# Designing a minibinder against an Imm33 domain protein

The target is an immunity protein Imm33 domain-containing protein from Ornithinimicrobium, and the sequence used here may be just one domain of it.

Target sequence: MELDAARVARIYGSPLHLPDPSEMLGLAQDAREEAWPLNGLRHRPEGGACGWFVWAGEELSADPDFFRPVHVGHLATRCPSVLPYLGLAPGWRFLIAPGYEDVWCDPSLLSPVVRRW

The starting binder, a helical design of 78 residues: NNMTDEEFAAEITELVSTLAEIVAEPIKDEDSRISRFFRLHNVRIRLLELQRKVRRQGAKAQEAVANAALQAVAEALQ

Computed backbone of the complex, before any changes:
């Protein structure tokens, strides 16, 4: 499926990092199309995960299982409105609703692992 | 609204306890490994939001506590 991911990345100045449909992302249990606003943030890809975490509303749940692994390819039926934003590079965030779009980079998402010797 | 010391203590205590529980679970198969990864990231995201709140308030000691917890999560993700 061709999406506006390249356009979104260009407009906001992000490198284009399209996830593979077989990679996983974290999807909140209540996230779905029309559960506005839809939030997303992207950590570094690791171990078959593309780094995206997507939820509905403004608050994160205290439930440690709030995010469930979902393959990127399944998101087209669950939350198609987020698809144009999934090409944003690690460190990027979005907040979207009808008539509202906020896209920004948060470098703190990429904080390095600090190792003790 | 600014976060009170009591609210911060409650949040950080819950997150650290959750982290300890996740780390204590044995990794027995691919499903448990995947579950652990996503649960650790849930803790990380909540800690990042907590860190942002206390940083905005100028609460340097609380920010240092949040940073230490973030470091512990990063190590667990290895």
């Amino acid at each position: 499926m061709e999406l506006d991911a390249a356009r979104v990345a260009r407009i906001y100045g992000s490198p284009l990092h399209l996830p593979d449909p077989s990679e996983m992302l974290g999807l909140a249990q209540d996230a779905r199309e029309e559960a506005w606003p839809l939030n997303g943030l992207r950590h570094r890809p690791e171990g078959g995960a593309c780094g995206w975490f997507v939820w509905a509303g403004e608050e994160l749940s205290a439930d440690p299982d709030f995010f469930r692994p979902v393959h990127v390819g399944h998101l087209a039926t669950r939350c198609p409105s987020v698809l144009p934003y999934l090409g944003l590079a690690p460190g990027w965030r979005f907040l979207i609703a009808p008539g509202y779009e906020d896209v920004w980079c948060d470098p703190s998402l990429l904080s390095p692992v600090v190792r003790r010797w | 609204n600014n976060m009170t010391d009591e609210e911060f203590a409650a949040e950080i205590t819950e997150l650290v306890s959750t982290l300890a529980e996740i780390v204590a679970e044995p990794i027995k198969d691919e499903d448990s490994r995947i579950s652990r990864f996503f649960r650790l990231h849930n803790v990380r995201i909540r800690l990042l939001e907590l860190q942002r709140k206390v940083r905005r308030q100028g609460a340097k000691a609380q920010e240092a506590v949040a940073n230490a917890a973030l470091q512990a999560v990063a190590e667990a993700l290895q």

The site centers on the target's strands, which present nonpolar side chains such as M24, L41, F53, W55, F67 and P69 alongside the charged R93 and D106. Around them lie a short helix at S108 to L110 and several loops, including one that carries H43 and E46 and another that runs from L60 to F66. The binder meets this surface mainly with its second helix.

All the structures and binding effects described here come from computation, not from measurement. Each variant is compared with the parent sequence, meaning the best design up to that point.

## F37V and E75D

The first variant makes two replacements in the binder. F37, on the second helix, rests against the target's E46 and A49, while E75, on the third, makes no lasting contact.

With F37V and E75D in place, the binder is predicted to underperform the parent sequence, which stays as it is. The variant cannot be placed reliably on the target, so there are no new contacts to read. Losing the ring at 37 is a plausible cause, but this pair cannot separate the two replacements.

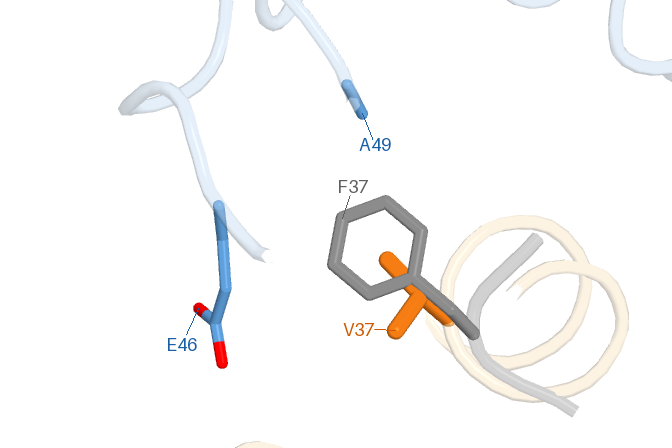
F37V beside target E46 and A49, with the old side chain in gray, the new one in orange and target residues in blue. Throughout, dashed lines are the polar contacts of just the one model drawn; the text goes by what most predictions agree on, which may be fewer bonds.

## F38V

The binder's F38 lies on a patch formed by target L25, G26, F53 and P69. Introduced into the parent sequence, F38V produces a predicted loss in binding and is dropped.

Again, no dependable binding arrangement emerges. Valine is hydrophobic but short, and it probably cannot cover the surface that a flat ring spans.

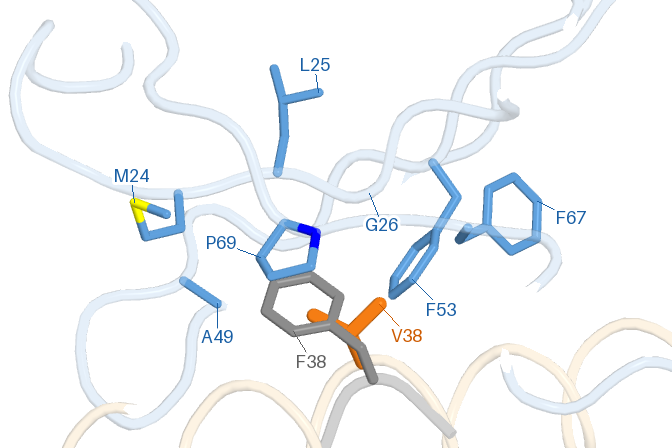
F38V with target L25, G26, F53, P69 and their neighbors.

## F38Y

This replacement adds a hydroxyl to the same binder ring, the one against target L25, G26, F53 and P69. If F38Y is introduced, binding is expected to stay about the same, so the parent keeps its phenylalanine.

Y38 touches the same residues, which suggests that the ring is what the patch needs. Elsewhere, binder L48 picks up target L109, while binder I34 and F37 lose touch with target M24 and E46, respectively.

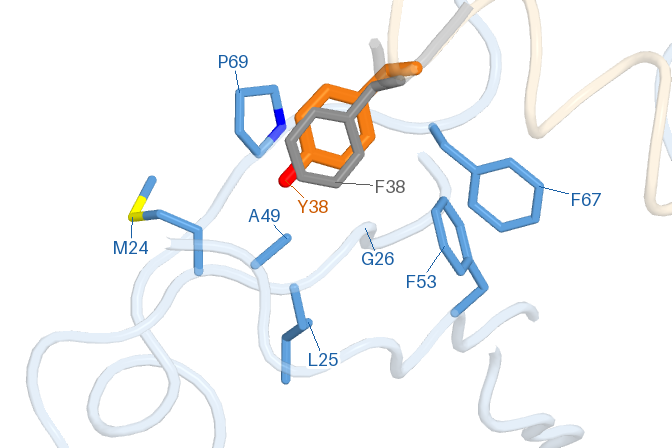
F38Y with target L25, G26, F53, P69 and nearby residues.

## F37R

Here the binder's F37, next to target E46 and A49, becomes a long, positively charged arginine. F37R likely makes the binder looser than the parent sequence, according to the prediction, and is not kept.

An arginine near a glutamate looks attractive on paper, but the modelled complex is too uncertain to show any pairing. A reasonable inference is that this spot needs the ring's broad nonpolar face more than a complementary charge.

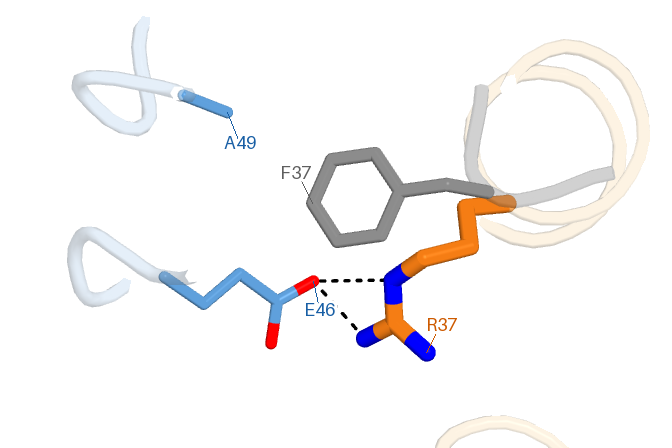
F37R near target E46 and A49.

## N42H

The binder's N42 hydrogen bonds to the backbone of target D63 and leans on P64 and F67. With N42H in place, the binder is predicted to outperform the parent sequence, and this variant becomes the new parent.

H42 bonds to the backbone of target S61 instead and nestles against A62, F66 and F67. Histidine offers both a polar nitrogen and a flat ring, which may suit a loop that mixes exposed backbone with aromatic side chains. Elsewhere, binder R52 gains a salt bridge to target D106, and binder R39 loses its bridge to D65.

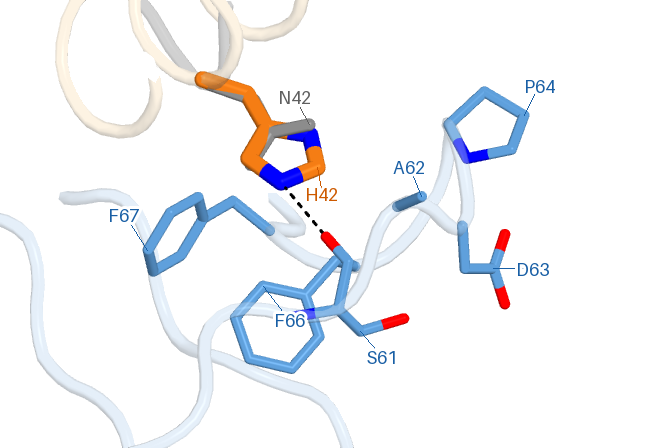
N42H beside target S61, A62, D63, P64, F66 and F67.

## R39A

In the new parent, the binder's R39 only grazes target P64. Introduced into this sequence, R39A produces a loss in computed binding, so the arginine stays.

A39 has no persistent partner. Binder H41 gains a hydrogen bond to target H43, but binder I34 loses target P69 and the bridge from binder R52 to target D106 disappears. The faint contact at 39 does not explain the result, though the arginine might offer longer-range attraction to the acidic loop nearby.

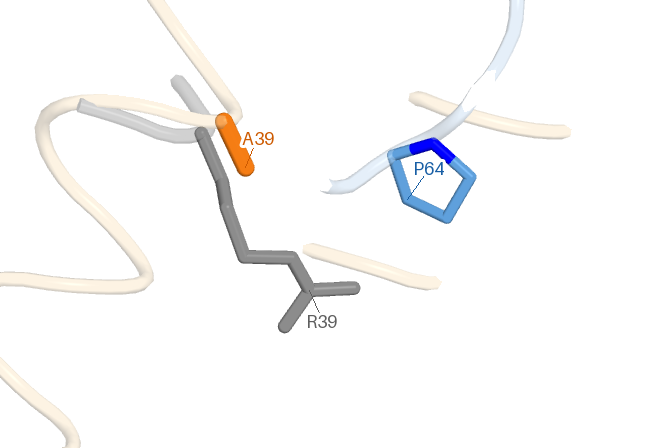
R39A near target P64.

## L70W

L70 sits on the binder's third helix without consistently reaching the target. If L70W is introduced, predicted binding stays about the same, and the parent is unchanged.

The tryptophan just brushes target S108 and S111, and binder R52 loses its bridge to D106. Extra bulk seems to earn little when it only skims small polar residues.

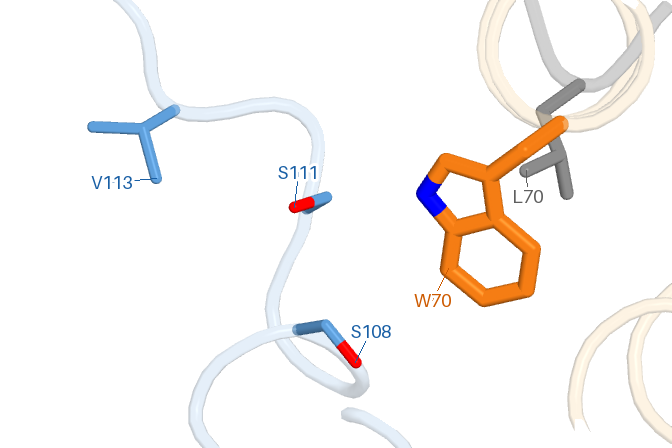
L70W with target S108, S111 and V113.

## E75A

In the current parent, the binder's E75 lies against target R115 and forms a salt bridge with it. E75A likely makes the binder neither tighter nor looser in the prediction, and it is set aside.

Alanine gives up the R115 contact, and binder R52 again loses target D106. The pairing with R115 may be worth little because charges at the rim of an interface are already well served by water.

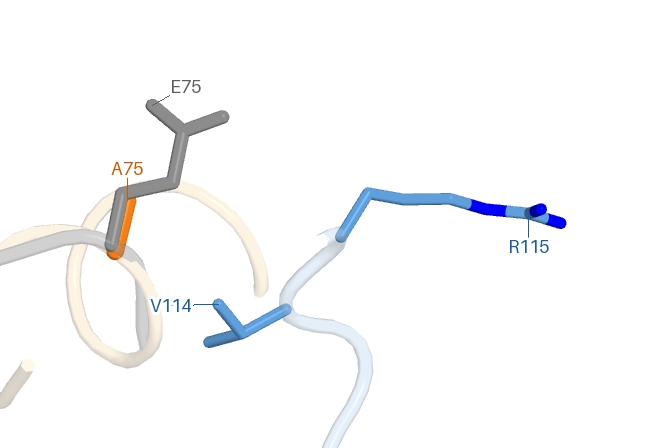
E75A near target V114 and R115.

## E75D

This replacement keeps the negative charge of binder E75, the partner of target R115, on a shorter side chain. With E75D in place, the binder is predicted to match the parent sequence, which is retained.

D75 does not hold on to R115, further evidence that this bridge is dispensable. The result also points toward F37V as the cause of the first variant's predicted loss, although that variant had a different parent.

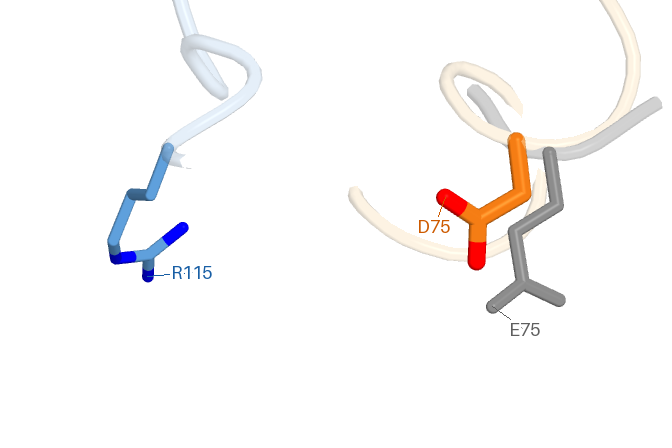
E75D near target R115.

## F38Y alongside H42

Tyrosine returns to binder position 38, now in the parent carrying H42, where F38 still covers target L25, G26, F53 and P69. Introduced here, F38Y produces no net change in predicted binding and is not adopted.

Y38 keeps G26, F53 and P69 but loses L25. Binder I34 slips off target M24 and P69, and binder F37 off E46. In both backgrounds, the hydroxyl appears to be tolerated without adding anything useful.

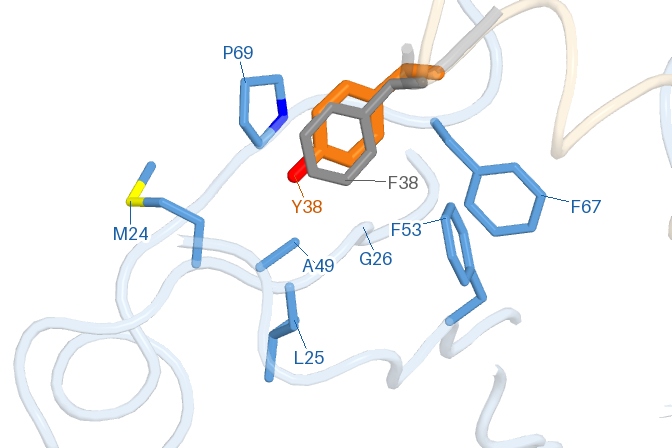
F38Y among target L25, G26, F53, P69 and surrounding residues.

## K60P and L77K

Both replacements fall on the binder's third helix, where K60 has no regular target partner and L77 makes only glancing contact with target E46. If K60P and L77K are introduced, binding is expected to improve, and both pass into the new parent.

K77 forms a salt bridge with E46, while P60 stays out of the interface. Binder R52 loses its bridge to target D106 but also escapes the like charge of R93. The new charge pair is an appealing explanation, yet proline could act through the binder's own shape, so neither replacement can take sole credit.

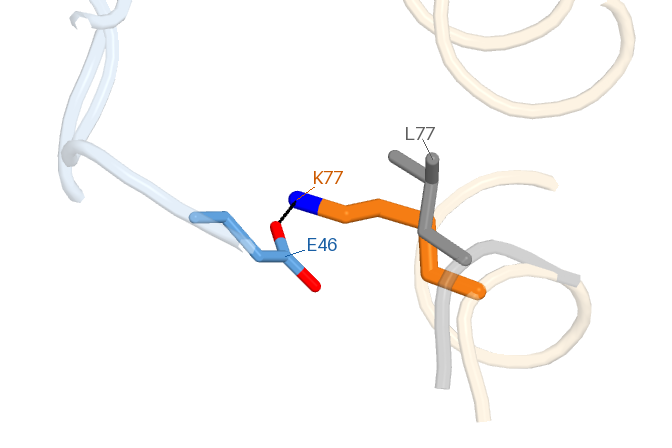
L77K beside target E46.

## E49F

The binder's E49, on the second helix, forms a salt bridge with target R93. E49F likely makes the binder tighter than the parent sequence, by prediction, and is carried forward.

F49 settles against target L41, W55, L60 and R93. These surroundings are largely nonpolar, so a ring that covers them probably gains more than the salt bridge was worth. Binder H42 also adds a hydrogen bond to the backbone of target D63, and binder R52 returns to D106, close to R93 once more.

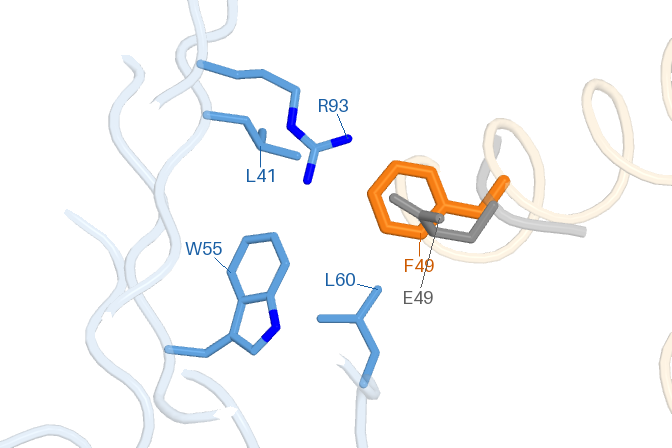
E49F with target L41, W55, L60 and R93.

## I34F

The binder's I34 sits against target M24 and P69. With I34F in place, the binder is predicted to underperform the parent sequence, so isoleucine remains.

F34 keeps M24 but trades P69 for G48. Binder R33 and R44 gain hydrogen bonds to the backbone of target G47 and S108, respectively, while binder L48 loses target L109. The larger ring may fit poorly between M24 and P69 and nudge the helix out of its preferred position.

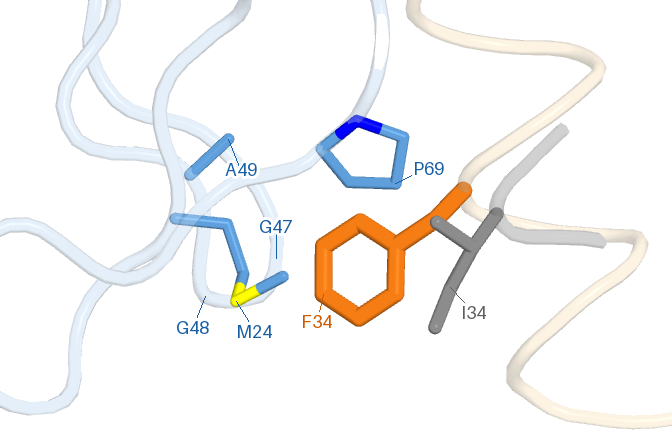
I34F with target M24, G47, G48, A49 and P69.

## Q71E

Q71, on the binder's third helix, makes fleeting contact with target R115. Introduced into the parent sequence, Q71E produces no net change in modelled binding and is left behind.

The glutamate finds no stable partner despite the nearby arginine. As at binder position 75, a negative charge facing this end of the target seems to count for little.

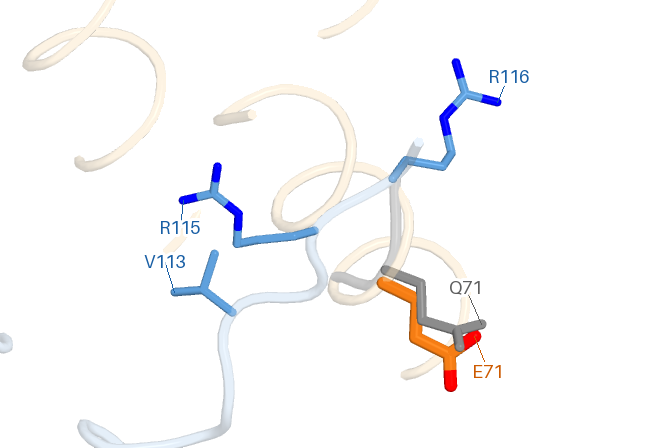
Q71E near target V113, R115 and R116.

## F38K

By now the binder's F38 contacts target M24 as well as L25, G26, F53 and P69. If F38K is introduced, binding is predicted to weaken sharply, and the parent stands.

The variant has no trustworthy placement on the target. Lysine removes the ring and would bring a charge onto a nonpolar patch, probably at a high cost in lost hydration. Taken with the valine and tyrosine results, this suggests that position 38 needs an aromatic side chain.

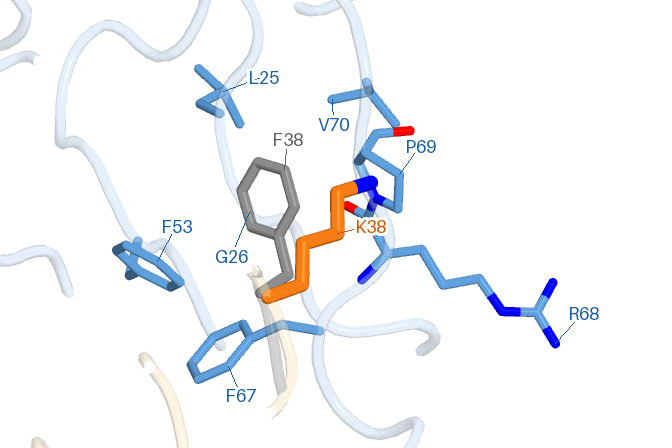
F38K, laid onto the earlier design's pose, with target L25, G26, F53, P69 and their neighbors.

## F49M and L70Y

The binder's F49 contacts target L41, W55, L60 and R93, while its L70 remains clear of the target. Together, F49M and L70Y likely make the binder looser than the parent sequence in the prediction, and neither is kept.

M49 only skims L60 and R93, and Y70 hydrogen bonds to the backbone of target S108. Binder F38 loses target M24, and the hydrogen bonds from binder H42 and R44 to target D63 and H43 also go. Thinner packing at 49 is a plausible cause, though a cost from L70Y cannot be excluded.

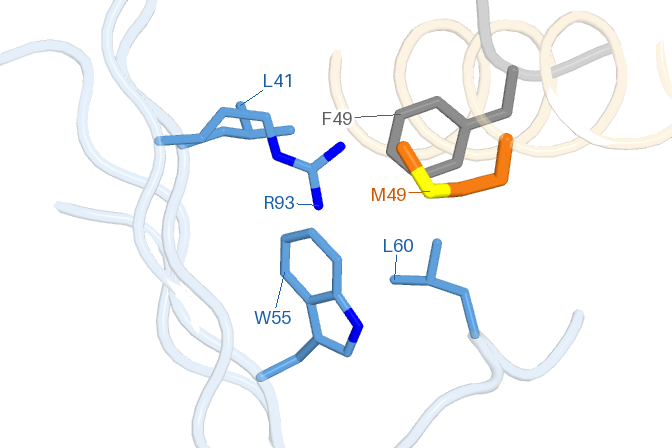
F49M with target L41, W55, L60 and R93.

## Q71Y

This variant puts an aromatic ring in place of binder Q71, which lightly touches target R115. With Q71Y in place, the binder is predicted to match the parent sequence, so glutamine stays.

Y71 rests on target V114, while binder H42 loses its hydrogen bond to the backbone of D63. With glutamine, glutamate and tyrosine all faring alike, position 71 appears to be peripheral.

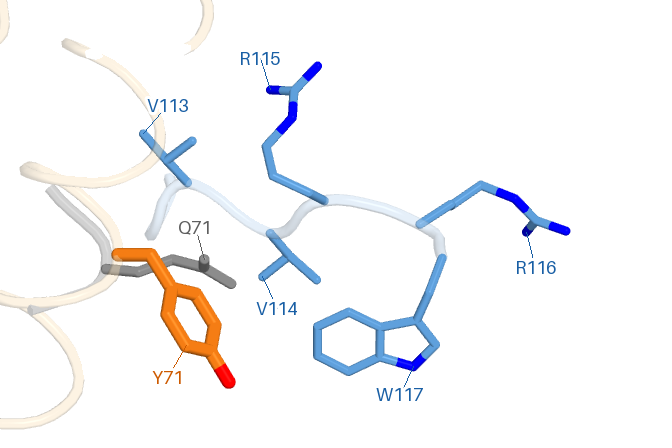
Q71Y near target V113, V114, R115, R116 and W117.

## K77E

The binder's K77 forms a salt bridge with target E46, and this replacement reverses its charge. Introduced into the parent sequence, K77E produces a predicted loss in binding and is discarded.

E77 hardly reaches E46, and binder H42 loses its bond to the target's D63 backbone. Swapping attraction for repulsion is the likely reason. This supports lysine at 77, although it does not tell us what K60P contributed earlier.

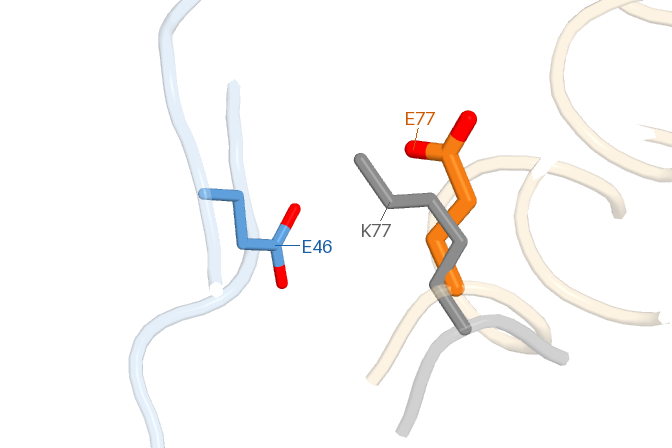
K77E beside target E46.

## L48Y

L48, on the binder's second helix, leans against target L109. If L48Y is introduced, binding is expected to improve, and the variant becomes the new parent.

Y48 keeps L109, extends to target L41 and D106, and hydrogen bonds to D106. Tyrosine seems well matched to this boundary, with a ring for the leucines and a hydroxyl for the aspartate. Binder R44 loses a hydrogen bond to the backbone of target S111, apparently an affordable trade.

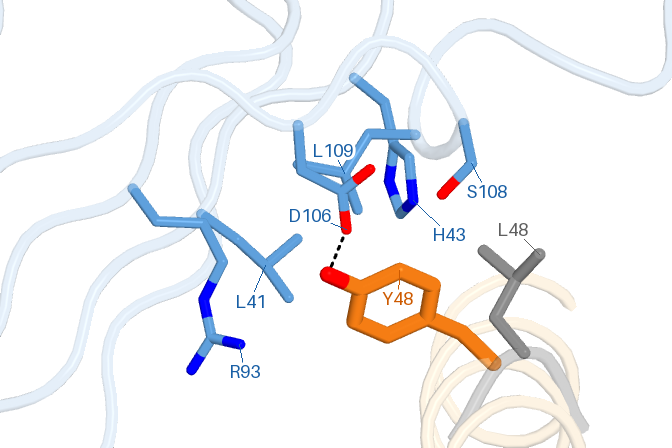
L48Y with target L41, H43, R93, D106, S108 and L109.

## The final design

The best design overall carries N42H, L48Y, E49F, K60P and L77K. It is predicted to bind far better than the starting design, and its interface is modelled with confidence.

Final sequence: NNMTDEEFAAEITELVSTLAEIVAEPIKDEDSRISRFFRLHHVRIRLYFLQRKVRRQGAPAQEAVANAALQAVAEAKQ

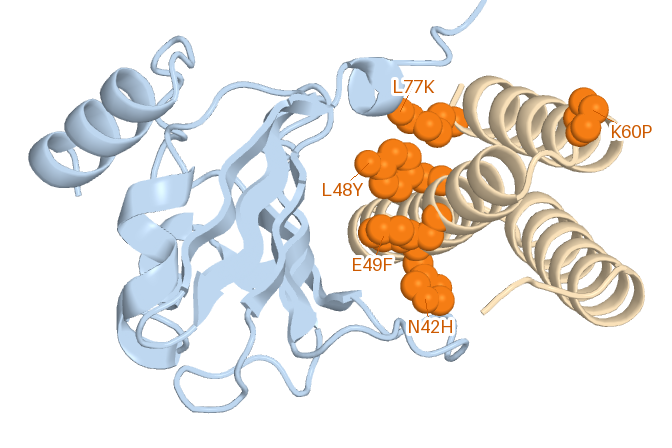
The whole final complex, with the target in pale blue, the binder in pale orange and the side chains that differ from the start as orange spheres.

## What this target wants from a binder

The predictions favor a helix that lays aromatic side chains across the target's nonpolar strands. Binder position 38 needs a ring, phenylalanine or tyrosine, over target G26, F53 and P69. Phenylalanine is also the preferred choice among those tried at 37, against target E46 and A49, and at 49, against L41, W55, L60 and R93. At 34, isoleucine suits target M24 and P69 better than phenylalanine does. Binder H41, R44, I45, R46 and R52 complete this face, although they were never varied.

Where the surface turns polar, the predictions favor rings that can also hydrogen bond: binder H42 at the backbone of target S61, and binder Y48 at target D106. Lysine at binder position 77 complements target E46. Binder R39 is worth retaining, though its role is unclear, and P60 is carried along without a test of its own.

Avoid a small or charged side chain at binder position 38, arginine and probably valine at 37, and a negative charge at 77. Expect little from binder positions 70, 71 and 75, where single replacements leave predicted binding about the same.